Mutations in a minibinder against EsaM

The binder covers a surface of EsaM, a protein from Pseudomonadota, that is part strand and part helix. The strands present aromatic side chains among charged and small polar ones, and the helical portion presents a run of leucines beside a glutamine. The binder is a 75-residue miniprotein, and the target sequence may represent a single domain of EsaM.

Target sequence: MDLQWQRQTELWLRLMGASPQPSANSLTLNRGRDRVFLEQDQGRARLTLARSLPVPQRQPTLLRLLQLLQPEAGGGIPLRTWLAGDALWISAAAPPDSGAEQWTELARRQRRLLDRVMENPNENGQ

Starting binder sequence: MKKYNVILQFFKGNPKSPPEIKIIEIKNAKDKEEAIKKGRKVAREEIKKYDYSEATLLLKDENGKILRIETIKKQ

Folding the sequences together gives this model.
């Protein structure tokens, strides 16, 4: 266990408002229908959001999210999205040499993006 | 004939791992159903070859509009 990783994950848990838990290479926070994952991936942190969705919402939400993630909109951190199980998943690697504050902002950005596409189902023409 | 792009996302059983991606340009399809059939064939071959658990097929027209999303299970 990397001591720098342990220190940053402890701070991340506090910034996310979570109860303390033992540091690990993979941490999970449960927020209702949302699960938030922090993982060490090839020397970088990876932030992942999984939101459980009712069956009728799964494919339409993925479609809208993929349309918003087109190349002209991707000036920042690349996001990947997919359906697996009962959930829609959004994941991104955090910037190199980032810490808990950047990880927190990335997690919040993922949630805001998903909230946005779910609040505006007719945004493409209406 | 119409052009389509098929985006395949391949999964290895861990939902937290981002899928592997393959993009296929279908240059000569009669319609979207023919393009999907070609995409399914590639997906099943890749699932068998690399032992993926499943794939998601996304069909795009030449303007980038997503026309279909389909799950392809390992058999």
């Amino acid at each position: 266990m990397d001591l720098q990783w342990q220190r940053q994950t402890e701070l991340w848990l506090r910034l996310m408002g979570a109860s303390p838990q033992p540091s690990a290479n993979s941490l999970t926070l449960n927020r209702g229908r949302d699960r938030v994952f922090l993982e060490q991936d090839q020397g970088r942190a990876r932030l992942t959001l999984a939101r459980s969705l009712p069956v009728p919402q799964r494919q339409p939400t993925l479609l809208r999210l993929l349309q918003l993630l087109q190349p002209e909109a991707g000036g920042g951190i690349p996001l990947r999205t997919w359906l697996a199980g009962d959930a829609l998943w959004i994941s991104a690697a955090a910037p190199p040499d980032s810490g808990a504050e950047q990880w927190t902002e990335l997690a919040r950005r993922q949630r805001r993006l998903l909230d946005r596409v779910m609040e505006n189902p007719n945004e493409n023409g209406q | 004939m119409k052009k389509y792009n098929v985006i395949l996302q391949f999964f290895k059983g861990n939902p937290k791992s981002p899928p592997e991606i393959k993009i296929i340009e279908i240059k000569n399809a009669k319609d979207k159903e023919e393009a999907i059939k070609k995409g399914r064939k590639v997906a099943r071959e890749e699932i068998k070859k690399y032992d993926y658990s499943e794939a998601t097929l996304l069909l795009k027209d030449e303007n980038g509009k997503i026309l279909r999303i389909e799950t392809i299970k390992k058999q």

Every structure and every effect on binding described here is computed, not measured. The starting binder has no reliable predicted placement on the target. Each candidate is made from, and compared with, the parent sequence, meaning the best design up to that point.

Candidate 1 carries S17T, in a binder loop, and is predicted to bind better than the start. The binder now takes up a defined position, although T17 itself only grazes target W82. Threonine adds a methyl group and restricts the backbone more than serine does, but so faint a contact does not explain the gain. This candidate becomes the parent sequence.

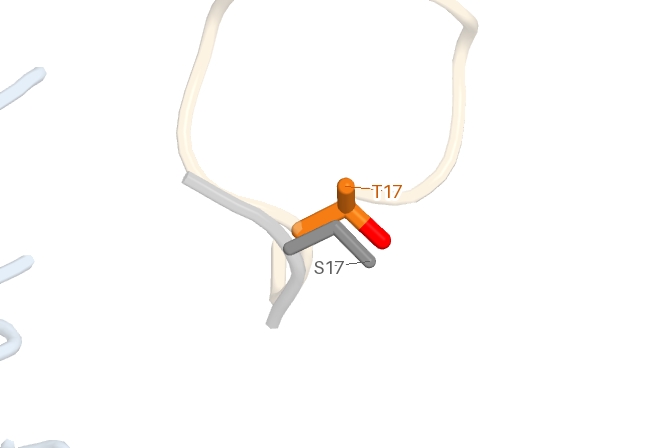
Binder mutation S17T, with no target residue near enough to draw; close-ups show the old side chain in gray, the new one in orange and target residues in blue. Here and below, any dashes link polar atoms that lie close in one sampled model; the description keeps to bonds found in a majority of the models.

Candidate 2, with the loop mutation G64N, ranks about level with the parent sequence. The backbone of G64 forms a hydrogen bond to target Q70, whereas N64 makes no lasting contact with the target. That bond therefore seems to contribute little. The parent sequence keeps its glycine.

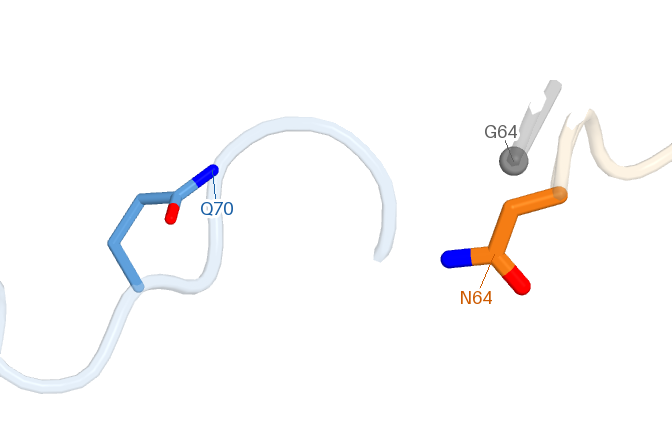
Binder mutation G64N beside target Q70.

Candidate 3 introduces P19I and is predicted to bind far worse. In the parent sequence this loop proline rests against target W82, and its backbone hydrogen-bonds to target R80. With isoleucine, the binder has no dependable placement. Isoleucine is also hydrophobic, so the missing ingredient may be the proline ring, which can hold the backbone in a shape suited to both contacts. P19 stays.

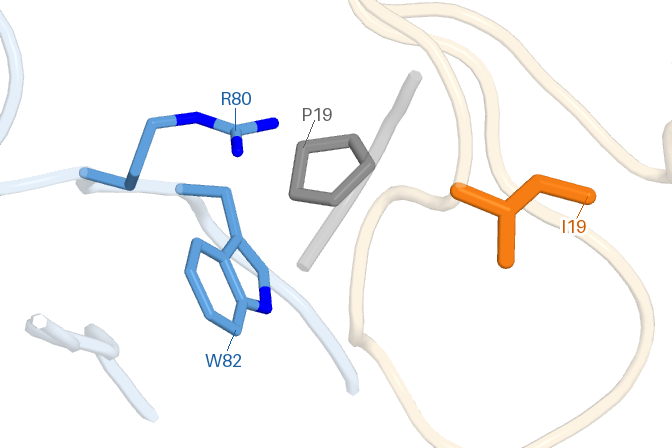
Binder mutation P19I, laid onto the earlier design's pose, with target R80 and W82.

In candidate 4 the mutation is I66L, and the design ranks lower. Binder I66 lies in a loop and leans on the target's helical leucines L63 and L66; after the swap, the position of the binder is uncertain. Leucine matches isoleucine in size but branches one carbon farther out, which suggests that this patch is sensitive to side-chain shape. The mutation is dropped.

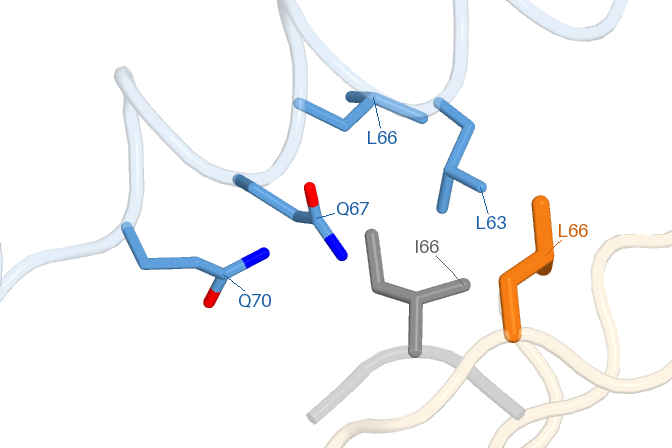
Binder mutation I66L among target L63, L66, Q67 and Q70.

Candidate 5 combines F11G, T17V and L58K, and its predicted binding is far worse. In the parent sequence, F11 on the first strand lies against target W82, T17 skims the same tryptophan, and L58 on the third strand meets target L66. The candidate has no well-defined complex. Glycine removes a hydrophobic side chain and tends to weaken strands, valine removes a hydroxyl, and lysine brings a charge to a leucine patch. Any of these could contribute, and none is carried forward.

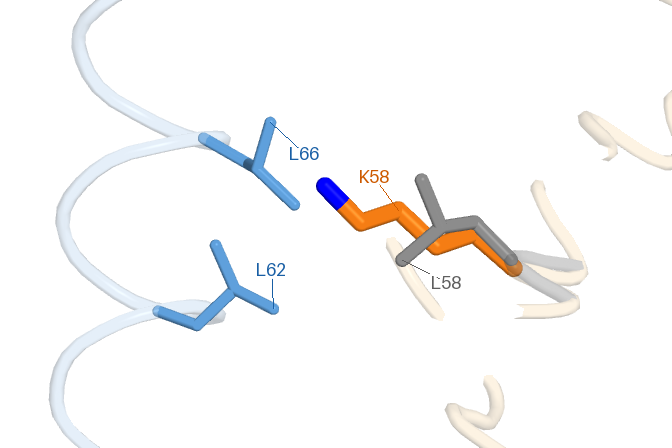
Binder mutation L58K, laid onto the earlier design's pose, with target L62 and L66.

Candidate 6, carrying Q9N, F11I and P19N, ranks far lower. Binder Q9, on the first strand, normally hydrogen-bonds to the backbone of target T81, while F11 and P19 sit against target W82. No reliable arrangement survives the three changes. Asparagine may be too short to replace Q9 and too flexible to replace P19, but the result belongs to the set and cannot be assigned to one member. The parent sequence is unchanged.

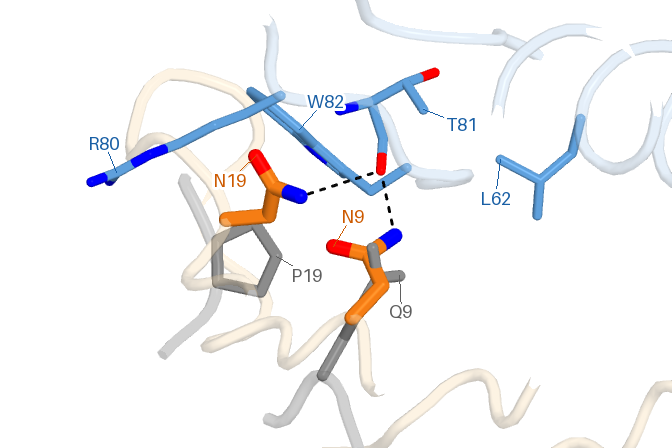
Binder mutations P19N and Q9N with target L62, R80, T81 and W82.

Candidate 7 carries I66M and is predicted to bind about as well as the parent sequence. Methionine covers target L63 and L66 just as isoleucine does. Its unbranched, flexible chain can presumably adapt to a space that suits leucine less well. With nothing gained, I66 is retained.

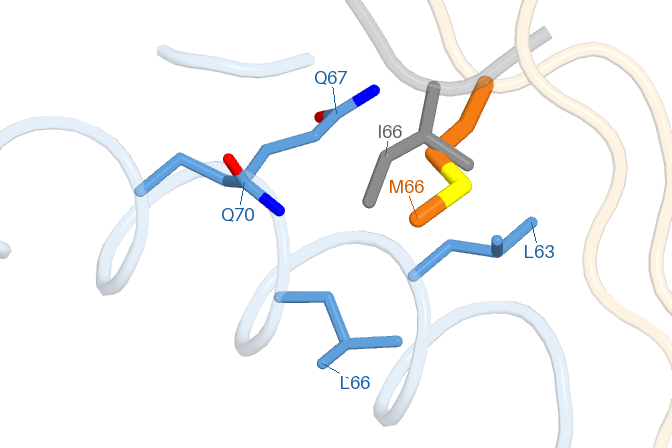
Binder mutation I66M among target L63, L66, Q67 and Q70.

With P15A, candidate 8 leaves the ranking essentially unchanged. Both proline and alanine at this loop position form a backbone hydrogen bond to target W82 and touch target A84 and W89. A backbone bond and a small nonpolar side chain appear to be enough here, with no special need for the ring. The parent sequence keeps P15.

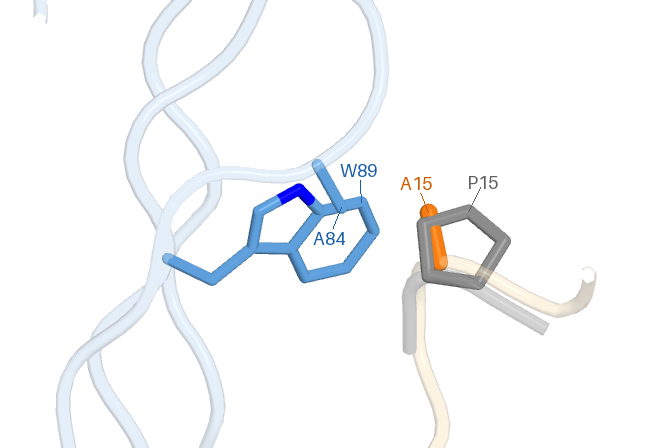
Binder mutation P15A next to target A84 and W89.

Candidate 9 brings together F11M, K16L and P18Y, and is predicted to bind far worse. In the parent sequence, loop residue K16 lies across target F37 and W89, forms a salt bridge with target E39 and hydrogen-bonds to target S26. Binder F11 and P18 both contact target W82. The candidate cannot be placed with confidence. Leucine cannot supply the polar interactions of lysine, which is one plausible cause, but the altered side chains around W82 may matter as well. All three mutations are discarded.

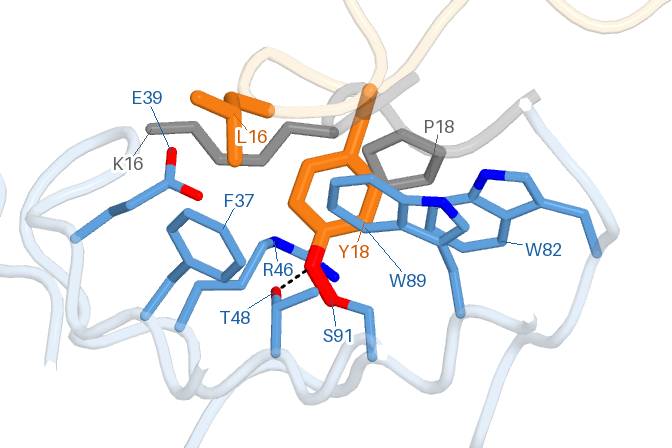
Binder mutations P18Y and K16L with target F37, E39, R46, T48, W82, W89 and S91.

Candidate 10 places I21W on the second strand and ranks lower. I21 rests against target R80, and with tryptophan there the binder loses its settled position. The much larger ring may crowd an arginine that also bonds to the backbone of binder P19. Isoleucine remains.

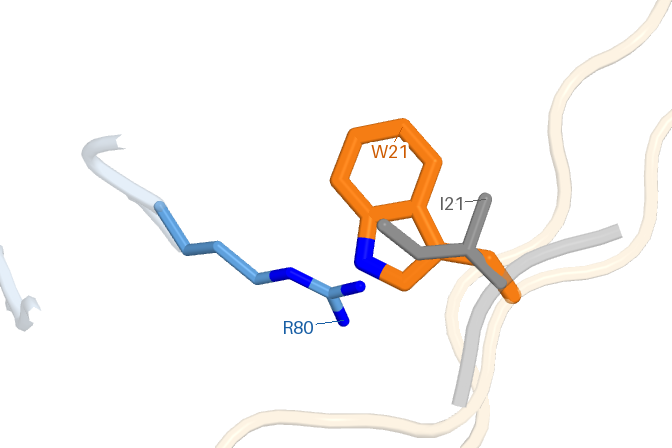
Binder mutation I21W beside target R80.

Candidate 11 carries F10L, T17S and D51N, and is predicted to bind better. Neither position 10, on the first strand, nor position 51, in a loop, has a persistent target contact before or after. The restored S17 only brushes target W82, as T17 does. The contacts do not explain the improvement, and no single mutation can be credited, though threonine at 17 is evidently dispensable in this background. This candidate is the new parent sequence.

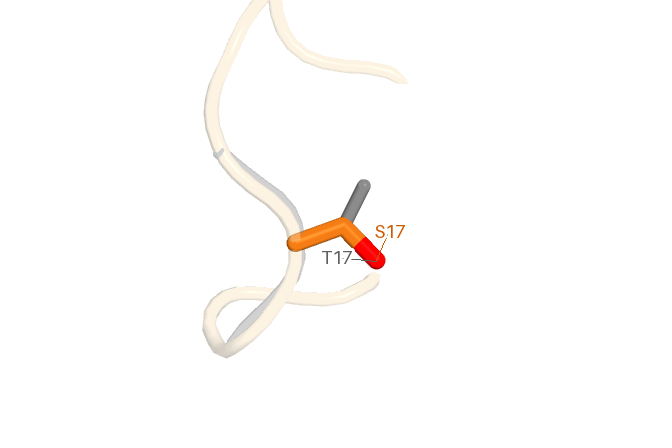
Binder mutation T17S, with no target residue near enough to draw.

Candidate 12, with P15D, P19N and I66T, ranks far below the new parent sequence. The two prolines provide backbone hydrogen bonds to target W82 and R80 and nonpolar contact with the target's tryptophans, while binder I66 covers target L63 and L66. With polar residues at all three positions, no trustworthy placement emerges. A looser loop and poorer cover for the leucines are both reasonable explanations, and they cannot be separated here. The set is dropped.

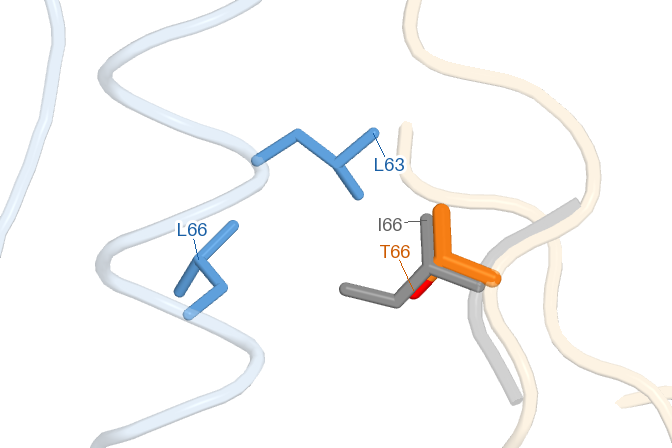
Binder mutation I66T, laid onto the earlier design's pose, with target L63 and L66.

For candidate 13, the mutations are F11Y, K16R and L58F, and predicted binding is far worse. The original residues meet target W82, the site around target E39, and target L66, respectively; the candidate has no clear binding position. Each change keeps much of the original chemistry while adding bulk, so crowding at one or more sites is possible. None is adopted.

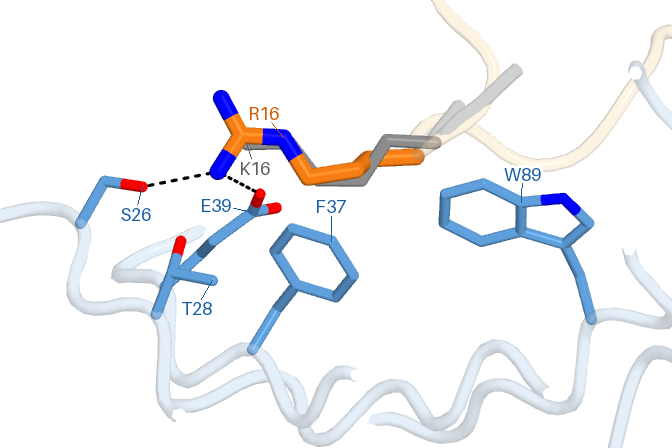
Binder mutation K16R with target S26, T28, F37, E39 and W89.

Candidate 14 has the single loop mutation P18M and ranks lower. P18 contacts target R80 and W82, and methionine keeps both while also reaching target R46. The wider reach does not help, perhaps because it trades a rigid proline for a flexible chain in a loop that needs to hold its shape. P18 stays.

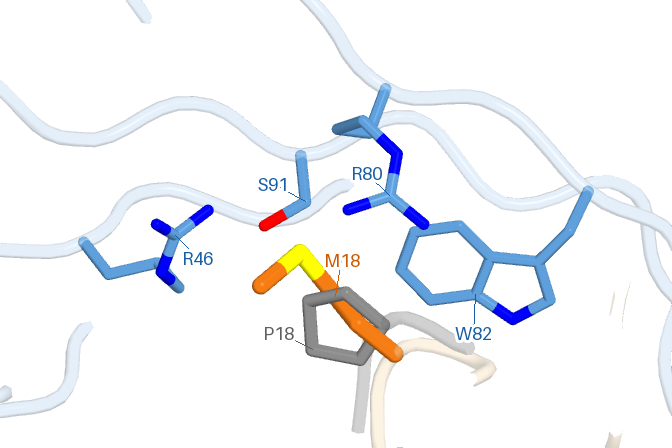
Binder mutation P18M among target R46, R80, W82 and S91.

Candidate 15 carries K16R alone, with little change in predicted binding. Like lysine, arginine lies against target F37, E39 and W89 and forms the salt bridge with E39. Either long, positively charged side chain appears to serve. This points to F11Y, L58F or the combination as the trouble in candidate 13. The parent sequence retains lysine.

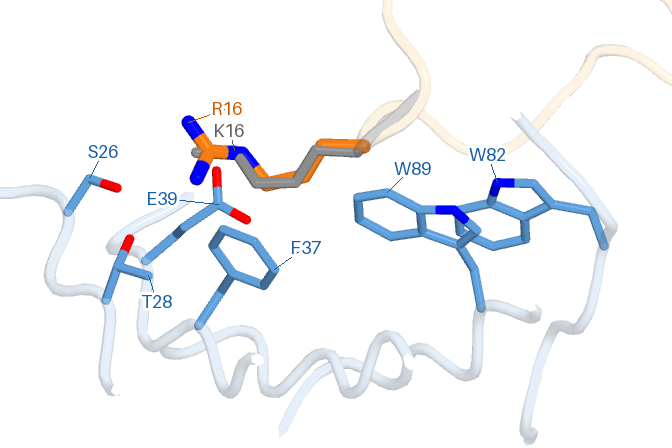
Binder mutation K16R with target S26, T28, F37, E39, W82 and W89.

Candidate 16, K16Y, ranks far lower. Lysine pairs with target E39 beside the rings of target F37 and W89, whereas the tyrosine variant finds no reliable position. Although the surroundings are partly aromatic, tyrosine is stiff and uncharged. Together with the tolerance for arginine, this suggests that the site needs a positive charge on a flexible stem. K16 is kept.

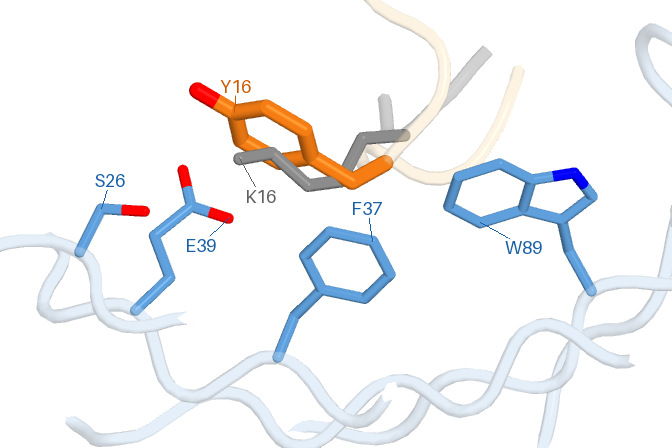
Binder mutation K16Y with target S26, F37, E39 and W89.

Candidate 17 carries F11I alone and is predicted to bind far better. Isoleucine keeps the contact that phenylalanine makes with target W82 and adds one with target A84. Binder E54, on the third strand, now also rests on A84 and hydrogen-bonds to the backbone of target G85. A compact, strand-favoring side chain may let the binder's sheet settle closer to the target. The same mutation is present in candidate 6, so that loss probably involves Q9N or P19N, although the parent sequence also differs between the two. F11I is carried forward.

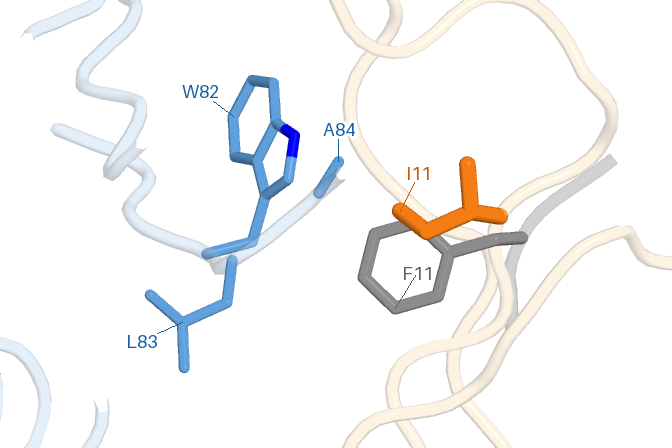
Binder mutation F11I with target W82, L83 and A84.

Candidate 17 is the best design overall. It ranks far higher than the start and has a confidently predicted interface. Because position 17 has returned to serine, it differs from the start only by F10L, F11I and D51N.

Final binder sequence: MKKYNVILQLIKGNPKSPPEIKIIEIKNAKDKEEAIKKGRKVAREEIKKYNYSEATLLLKDENGKILRIETIKKQ

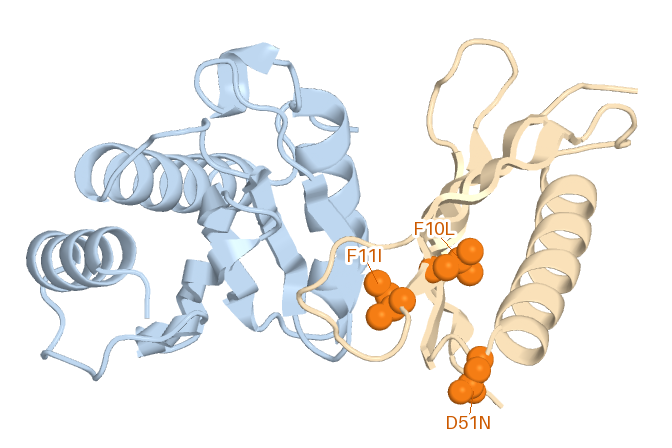
The whole final complex, with the target in pale blue, the binder in pale orange and the side chains that differ from the start as orange spheres.

The predictions favor a binder built around target W82 and the strand that carries it. Binder Q9, I11, P18 and P19 all lie against this tryptophan. Hydrogen bonds run from the backbones of binder P15 and P19 to target W82 and R80, and from binder Q9 and E54 to the backbones of target T81 and G85. Position 11 does better with compact isoleucine than with phenylalanine, positions 18 and 19 favor proline over the replacements tried, and position 15 accepts proline or alanine. Position 16 calls for lysine or arginine, to pair with target E39 while lying across target F37 and W89.

On the helical side, the predictions favor aliphatic side chains: binder L58, isoleucine or methionine at 66, and I69 cover target L62, L63 and L66, while binder T71 hydrogen-bonds to target Q59. The roles of binder E54, I69 and T71 rest on modelled contacts alone, and Q9 and L58 are changed only in combinations. The single changes to avoid in the binder are tyrosine at 16, methionine at 18, isoleucine at 19, tryptophan at 21 and leucine at 66. Every candidate that replaces several firmly contacting residues at once ranks far lower, and such a set can conceal a mutation that is favorable when made alone.